Design review of a minibinder for a BON domain protein

The surface that the binder covers is a largely helical patch of alanine, leucine and tryptophan side chains, bordered by a polar loop. It belongs to a BON domain-containing protein from Actinomycetes, and the sequence here may be only part of that protein.

Target sequence: MKTTTTHEHDLQHQVEEALEWAPEIDSALVGVSVIGSTVTLSGQVSSPWQKRLAARTAMRIKGVTSLANDLVVHHLDDPRTDTDVAMAASALIAWNNDVPDQSVKVTVDDHVVTLTGEVLWDYQRQAAHRAVEHLDGVRDVRNRISLTPRPQADAVETEAAVRRAIVRDASVDASHVHVKVHGSRITLTGHVASWSEKRSAAKAAWSSPHVDHVENRITVSAR

The starting minibinder, 65 residues long: SEEEEIREAEEALEMLVFAYRMVSLPEQKRELANDIDEILNDLERRRPKVEKYKKYRKWLEEEMR

The predicted pose of the binder on its target:
Amino acid sequence: MKTTTTHEHDLQHQVEEALEWAPEIDSALVGVSVIGSTVTLSGQVSSPWQKRLAARTAMRIKGVTSLANDLVVHHLDDPRTDTDVAMAASALIAWNNDVPDQSVKVTVDDHVVTLTGEVLWDYQRQAAHRAVEHLDGVRDVRNRISLTPRPQADAVETEAAVRRAIVRDASVDASHVHVKVHGSRITLTGHVASWSEKRSAAKAAWSSPHVDHVENRITVSAR
Amino acid sequence: SEEEEIREAEEALEMLVFAYRMVSLPEQKRELANDIDEILNDLERRRPKVEKYKKYRKWLEEEMR
């Protein structure tokens, strides 16, 4: 895009550069235009997730105050790309009960998945690895997740800490949630009113420094 | 808020369905299908007339055969 002012030229370049660095987006298929501090994205991407990613990437640029997202989602059955692998891997990790929310970042280059981030326990790191290693289109997995040191504690303190964490979470009605501790492993059973509460209960259990595994067997029963 | 919870559940549904189509390991497929079913149950309960959820439900039932 040809610039009309120095400000608009700088913003356009920054957005274009940020999109070029996002391996999930084919930036050659994405056009960027800037008027004032409003960015318009045009062209095409291969999934709704990619459309949202492009918008988020552009909105992170300092000086961008608004965004018009005119990207068109085209052919959701495209061949497996590094972007497809990154999206699937990210979903599998985010949904894995053994991996803390937002603790692991996924990048994919030439079908090699690289996992980065920080977790408390080795089994969490291994769970992230196993979640993605059998994905279609993965040639290799490089596990670069680091461990944060944590204190040791006995099972009685662990159960009490987990129970307190679940009860403190105002978004969870814990009255029908049961906690069982076997070593550093937690099993949650019972029922909650929504799947958001089910996830929040597990997240609360993971917040305890003495927990290295959470099996979430809570059922969702709105009635 | 309930609208935010629905939006998050819809995003999770789309991401898990996408991941399901790319996973070959039977155990992972079964776990994903169960998670998708739970999300659909919640969404159908909250918004029973949404056509998109009915399409996902039909697709899931075919996959579980």
């Amino acid at each position: 895009m040809k610039t009309t002012t120095t400000h608009e030229h700088d913003l356009q370049h920054q957005v274009e550069e940020a999109l070029e660095w996002a391996p999930e987006i084919d930036s050659a298929l994405v056009g960027v235009s800037v008027i004032g501090s409003t960015v318009t994205l045009s062209g095409q991407v291969s999934s709704p997730w990619q459309k949202r990613l492009a918008a988020r990437t552009a909105m992170r640029i300092k000086g961008v105050t608004s965004l018009a997202n005119d990207l068109v989602v085209h052919h959701l059955d495209d061949p497996r790309t590094d972007t497809d692998v990154a999206m699937a891997a990210s979903a599998l990790i985010a949904w894995n009960n053994d991996v803390p929310d937002q603790s692991v970042k996924v990048t994919v280059d030439d079908h090699v998945v690289t996992l980065t981030g920080e977790v408390l326990w080795d089994y969490q790191r291994q769970a992230a690895h196993r979640a993605v290693e059998h994905l279609d289109g993965v040639r290799d997995v490089r596990n670069r997740i680091s461990l944060t040191p944590r204190p040791q504690a006995d099972a009685v303190e662990t159960e009490a800490a987990v129970r307190r964490a679940i009860v403190r979470d105002a978004s969870v009605d814990a009255s029908h949630v049961h906690v069982k501790v076997h070593g550093s492993r937690i099993t949650l059973t019972g029922h909650v009113a929504s799947w958001s509460e089910k996830r929040s209960a597990a997240k609360a259990a993971w917040s305890s420094p003495h927990v290295d595994h959470v099996e979430n067997r809570i059922t969702v029963s709105a009635r | 808020s309930e609208e935010e919870e629905i939006r998050e559940a819809e995003e999770a549904l789309e991401m898990l369905v996408f991941a399901y189509r790319m996973v070959s390991l039977p155990e992972q497929k079964r776990e994903l299908a169960n998670d998708i079913d739970e999300i659909l149950n919640d969404l159908e309960r909250r918004r029973p007339k949404v056509e998109k959820y009915k399409k996902y439900r039909k697709w899931l039932e075919e996959e579980m055969r």

Nothing here is measured in an experiment; every structure and binding outcome is a computational prediction.

At the start, the binder's first helix lays M15, L16, F18, A19 and M22 along a target stretch that includes A88, A91, L92 and W95. The following binder loop meets target H134 and D136, and the second helix reaches target W195 and K198. Mutations are always in the binder, and each variant is built from and compared with the incumbent, the best design so far.

A12E, L25F and D42E: predicted binding deteriorates versus the starting design. Beforehand, binder A12 nestles against target W95 and W195, L25 rests on target H134, and D42 lies against target W195. The variant cannot be placed reliably, so its contacts are unknown. A charged glutamate between two tryptophans is a plausible liability, though the other mutations may share the blame.

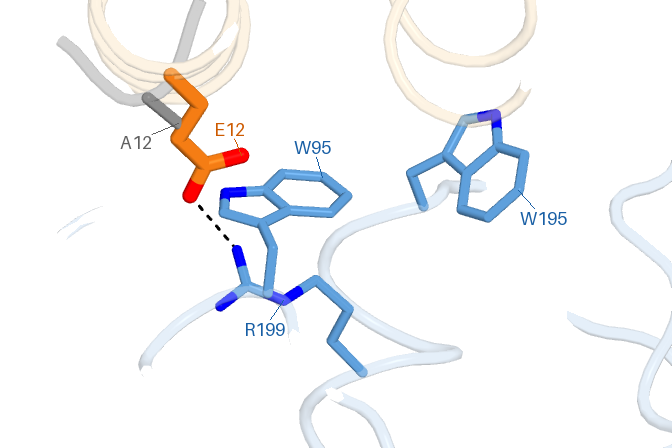
A12E near target W95, W195 and R199, with the old side chain gray, the new one orange and target residues blue. These views use one predicted model apiece and draw its polar contacts as dashes; only those that persist from model to model count as bonds in the text.

Binding after L16V, E38G and R46Q is predicted to be worse than that of the incumbent. Binder L16 had covered target W95, E38 had formed a salt bridge with target K198, and R46 had only grazed target S194. No dependable complex emerges. Valine shortens the hydrophobic reach, while glycine removes a charge pair and tends to loosen a helix, so either could contribute.

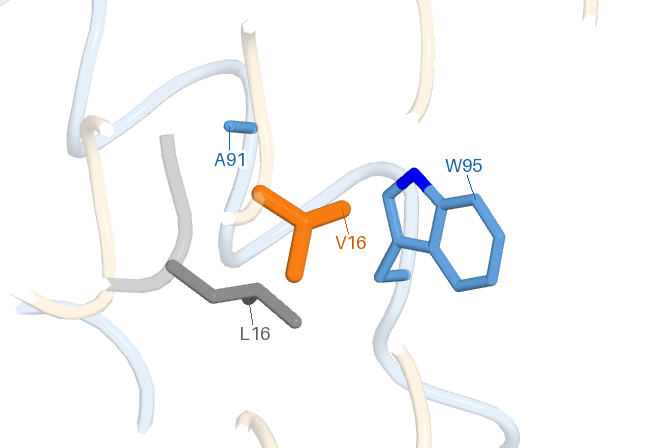
L16V beside target A91 and W95.

For M22L, the predicted affinity class is improved. At the end of the first helix, leucine keeps methionine's contacts with target R80, D84, V85 and A88, along with the backbone hydrogen bond to target D136. Elsewhere, binder L25 gains target W49 and binder A12 loses target W95. The unchanged local contacts do not explain the gain, although a less flexible side chain may be easier to fix in place. M22L is carried forward.

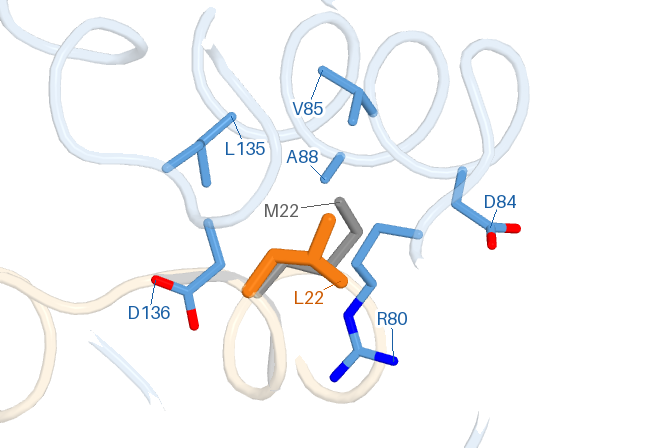
M22L among target R80, D84, V85, A88 and D136, with the old binder laid onto the new pose.

Computed affinity for the target after I39V is greatly reduced. In the incumbent, I39 extends from the second helix to both target W95 and W195. Valine is just one carbon smaller, yet the variant has no reliable bound arrangement. Because this mutation stands alone, the loss belongs to it, and the likely reason is that valine falls short of the tryptophan rings.

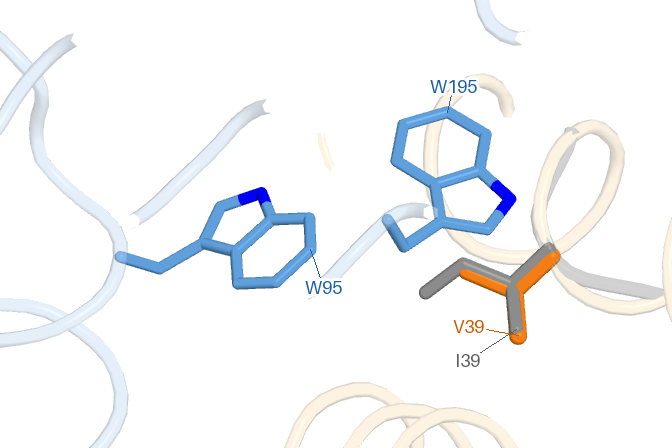
I39V with target W95 and W195, the variant laid onto the earlier pose.

The variant with R21E, Q28V and D35F behaves as a compromised binder in the prediction. Position 21 remains marginal to target R80 and D136. On the second helix, V28 trades glutamine's hydrogen bond to the target A131 backbone for contact with target H134. F35 still lies against target W95 but cannot accept the hydrogen bond that aspartate did. Nearby contacts rearrange, with binder A12 regaining that tryptophan and I39 losing it. The added hydrophobic surface seems a poor exchange for the two polar bonds.

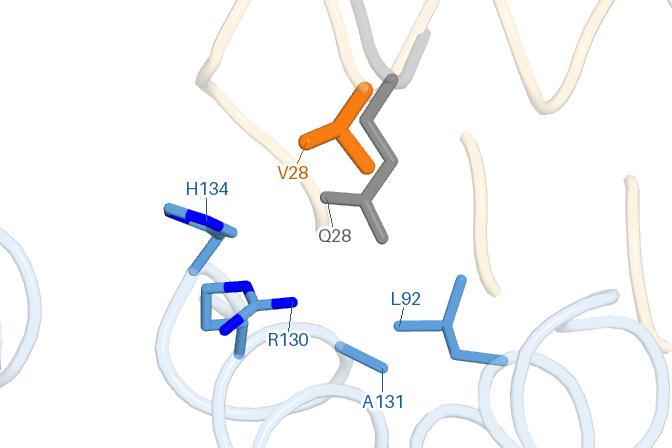
Q28V near target L92, R130, A131 and H134.

If E5N, L22M and A33L are applied, binding is expected to stay about level. Binder N5 picks up target S194, where glutamate had no lasting partner, and position 33 stays out of the interface. M22 makes the same contacts as leucine, while binder L25 loses target W49. The other mutations may offset the return to methionine, but this variant cannot establish that. The incumbent keeps L22.

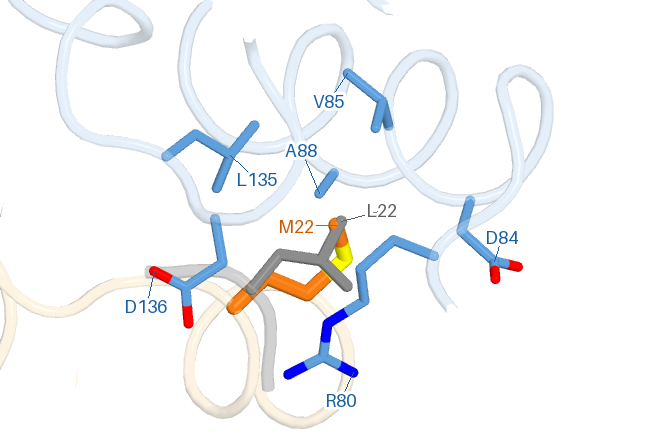
L22M among target R80, D84, V85, A88, L135 and D136.

F18W, A19L and K49G: modelled binding improves over the incumbent. Binder F18 lay against target D84, M87 and A88; the larger W18 keeps A88 and reaches target S47 and P48 instead. L19 adds target A91 to the A88 and L92 that alanine already touched, plausibly filling space above the small target alanines. Binder position 49, in a loop, has no regular partner before or after. Binder E14 gains a salt bridge to target K51 and A12 recovers target W95, while L22 exchanges target R80 and A88 for L135, and L25 leaves target W49. Fuller hydrophobic packing probably helps, but the credit cannot be divided. All three mutations join the incumbent.

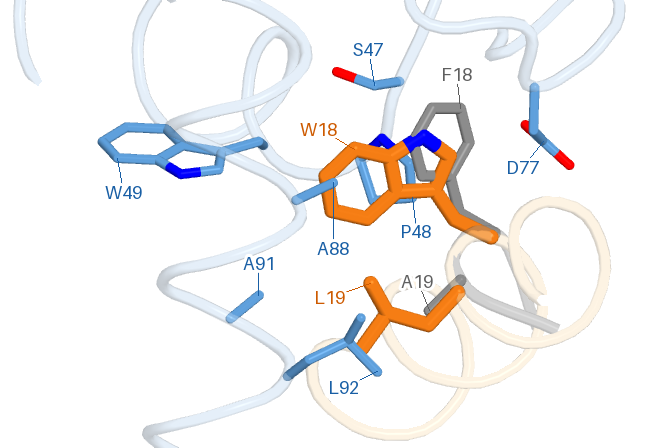
F18W and A19L with target S47, P48, W49, A88, A91 and L92, the old binder laid onto the new pose.

Binding after E8L, L19F and D42L is predicted to be far worse than that of the incumbent. Binder E8 and D42 had made only glancing contacts around target W195, whereas L19 was seated on target A88, A91 and L92. The variant finds no trustworthy placement. A rigid phenyl ring may not fit leucine's seat, and replacing two acids at the rim with leucines may leave greasy surface exposed.

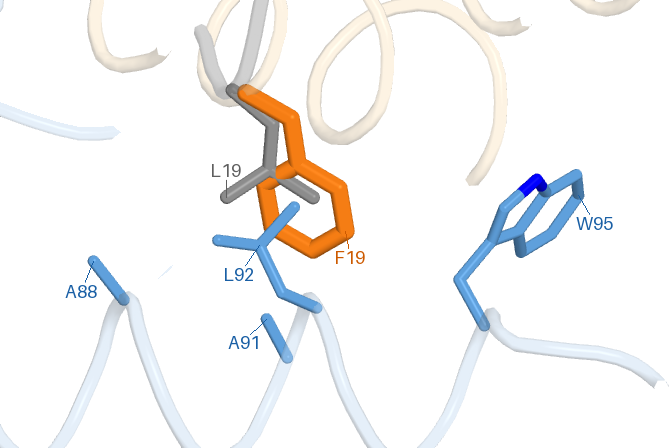
L19F against target A88, A91, L92 and W95, the variant laid onto the earlier pose.

For E14N, M15L and I39V, predicted affinity is severely compromised. Neutral N14 loses the salt bridge to target K51. L15 merely brushes target A91, where methionine covered both A91 and W95, and V39 no longer holds target W95 or W195. The binder moves: W18 leaves target S47 and P48, L19 leaves target A88, and new contacts form around target W21, P23 and E24. I39V was damaging alone and may account for much of this.

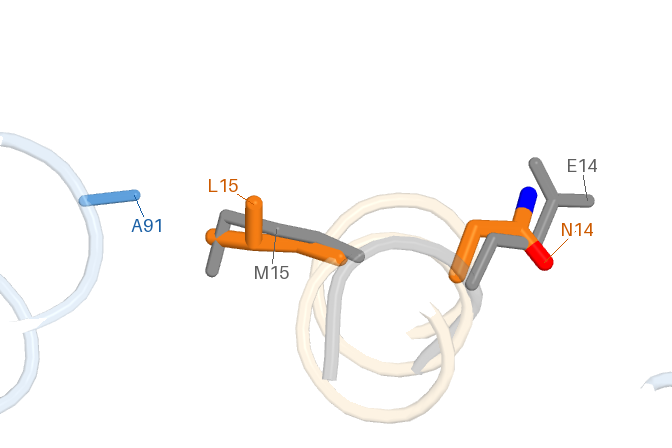
M15L and E14N with target A91, the old binder laid onto the new pose.

Expected affinity for the target after E8I, L19Y and R46L is sharply reduced. Binder E8 was peripheral, but R46 had donated a hydrogen bond to the target A193 backbone, which a leucine side chain cannot do. Tyrosine brings a bulky ring and a hydroxyl to the nonpolar site on target A88, A91 and L92. Crowding there would agree with the L19F variant, though without a credible complex this remains an inference.

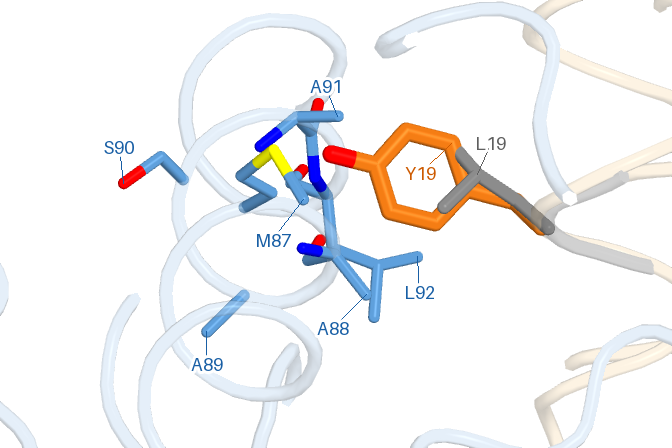
L19Y along target M87 through L92, the variant laid onto the earlier pose.

The variant with E14Q, R21Y and R45H is modelled as a weaker binder. Q14 gives up the salt bridge to target K51, and H45 loses arginine's hydrogen bond to the target A193 backbone. Y21 gains real contact with target W49, L53 and R56, where arginine only skimmed target D136. Binder Y56 and K58 also find partners, but W18 comes away from target S47 and P48. The new contacts apparently fail to repay those lost.

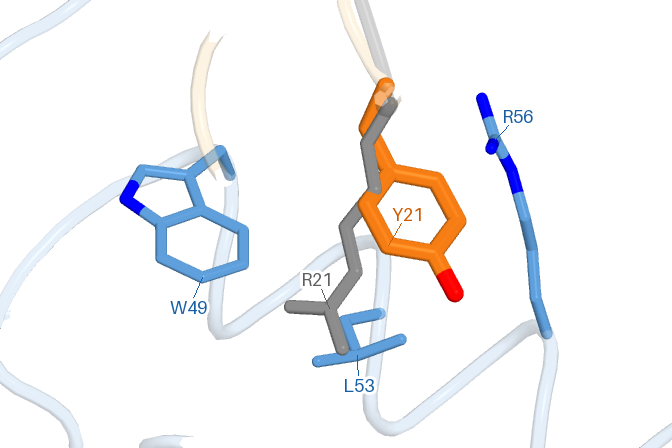
R21Y with target W49, L53 and R56, the old binder laid onto the new pose.

If L22E, V23A and S24F are applied, binding is expected to fall steeply. These residues form the turn out of the first helix. Binder L22 and V23 had covered target L135 and L92 respectively, while L22 and S24 had made backbone hydrogen bonds to target D136 and H134. The variant's position is unresolved. It probably suffers from placing a charge near both a leucine and an aspartate, trimming a hydrophobic contact, and crowding a closely bonded loop.

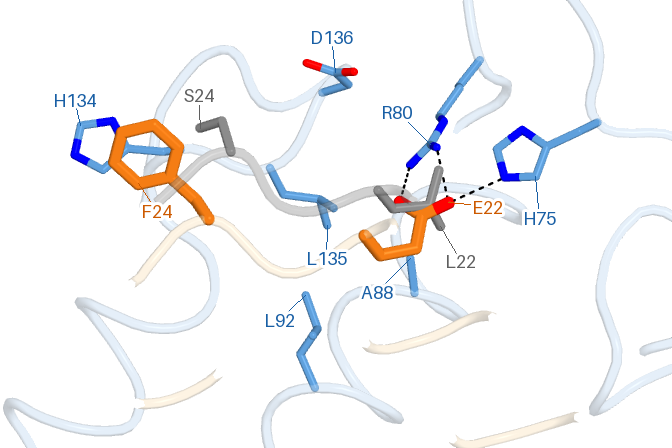
L22E and S24F near target R80, L92, H134, L135 and D136.

E14A, W18F and L22M: computed binding deteriorates greatly versus the incumbent. A14 cannot pair with target K51, and F18 retains target A88 but loses S47 and P48. M22 keeps target L135 and the bond to D136 while adding R80, D84 and A88. The binder settles differently, and S24 swaps its backbone pairing with target H134 for a hydrogen bond to target D136. Since L22M was tolerated in an earlier combination, the losses at positions 14 and 18 are the likelier causes.

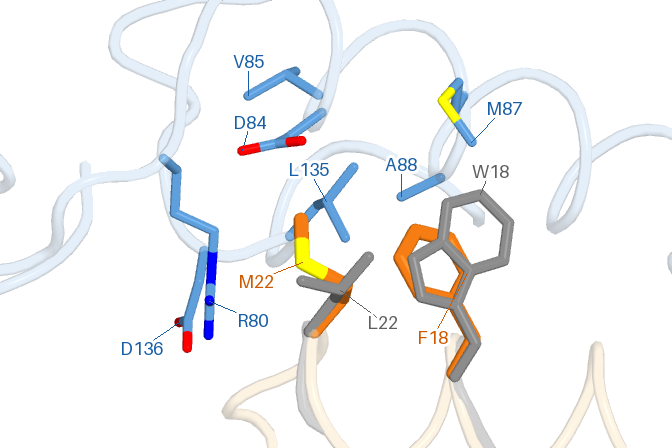
L22M and W18F with target R80, D84, A88, L135 and D136, the old binder laid onto the new pose.

Binding after L16Y, L19K and L22Q is predicted to be much worse than that of the incumbent. These binder leucines had formed a hydrophobic stripe, with L16 on target W95, L19 on target A88, A91 and L92, and L22 on target L135. No convincing bound structure remains. Each replacement adds a polar or charged group, and stripping water from those groups, especially the lysine, is probably costly on so nonpolar a surface.

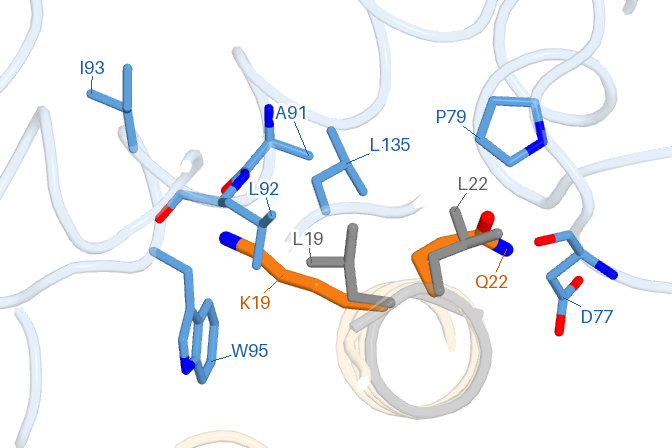
L22Q and L19K near target P79, A91, L92, W95 and L135, the variant laid onto the earlier pose.

For E5Q, A9P and E14D, the predicted affinity class is improved. Q5 removes a negative charge that sat close to target E197, which may relieve repulsion. P9 gives up alanine's contact with target W195 and only grazes S196. The shorter D14 loses the salt bridge to target K51 and lightly touches target P48. The gains appear elsewhere on the first helix: R7 meets target L67, E11 hydrogen-bonds to target N69, and M15 reaches target W49. The helix may be better seated, though no single mutation can be credited. All three are carried forward.

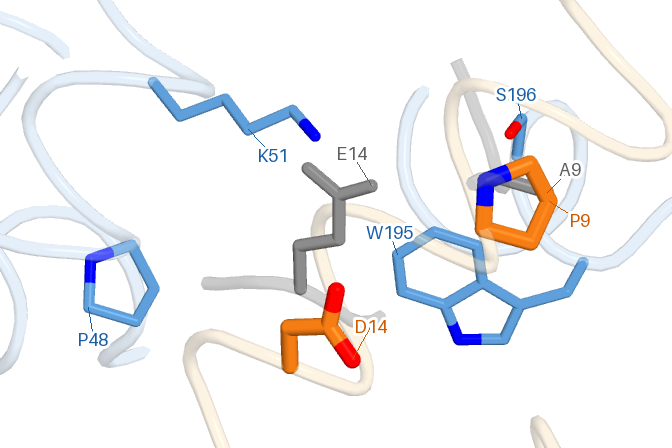
E14D and A9P with target P48, K51, W195 and S196.

Modelled affinity for the target after R7I, M15F and L19I is greatly reduced. Binder R7 had lain along target strand residues L67 and N69, M15 had threaded among target P48, W49, R52 and W95, and L19 had covered target A88, A91 and L92. The variant yields no reliable complex. Phenylalanine may be too rigid for methionine's slot, and isoleucine, which branches next to the backbone, may fit poorly where leucine sat.

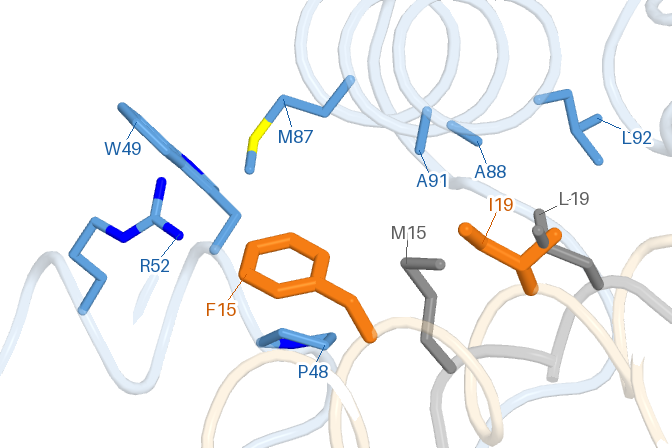
M15F and L19I among target P48, W49, R52, A88, A91 and L92.

The best design overall carries E5Q, A9P, E14D, F18W, A19L, M22L and K49G. It is predicted to bind far better than the start, and its interface is modelled with confidence.

Final sequence: SEEEQIREPEEALDMLVWLYRLVSLPEQKRELANDIDEILNDLERRRPGVEKYKKYRKWLEEEMR

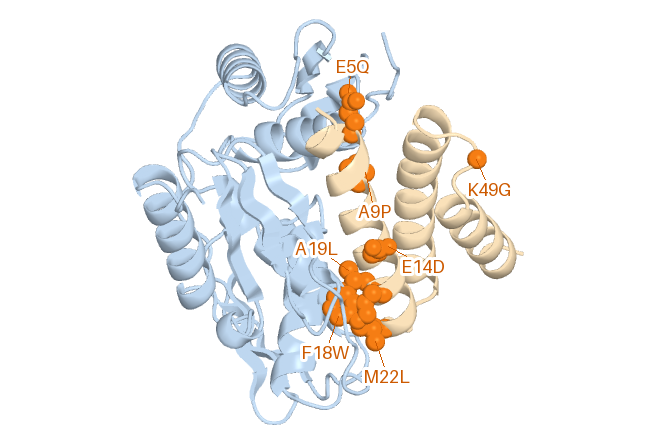
The final complex, with the target pale blue, the binder pale orange and side chains that differ from the start as orange spheres.

The predictions favor a closely fitted hydrophobic face on the binder's first helix. That means a small A12 and an aliphatic L16 at target W95, a flexible M15 between target W49 and W95, and a broad W18 spanning target S47, P48, W49 and A88. Leucine is preferred at binder positions 19 and 22. Every variant with an aromatic residue, lysine or isoleucine at 19 fares much worse, though always alongside other mutations. On the second helix, the clearest lesson is to keep the full reach of I39 toward target W195.

Around that core, the predictions favor keeping the polar contacts: the backbones of binder L22 and S24 with target D136 and H134, Q28 with target A131, D35 with target W95, and E38 with target K198. The final design also pairs binder E8 with target R52 and R56, and E11 with target N69. An acid at binder position 14 accompanies every incumbent, although its salt bridge to target K51 is dispensable. The changes to avoid, on this evidence, are charges in the hydrophobic face, extra bulk at positions 15, 19 and 24, a shorter side chain at 39, and hydrophobic replacements for residues that make hydrogen bonds.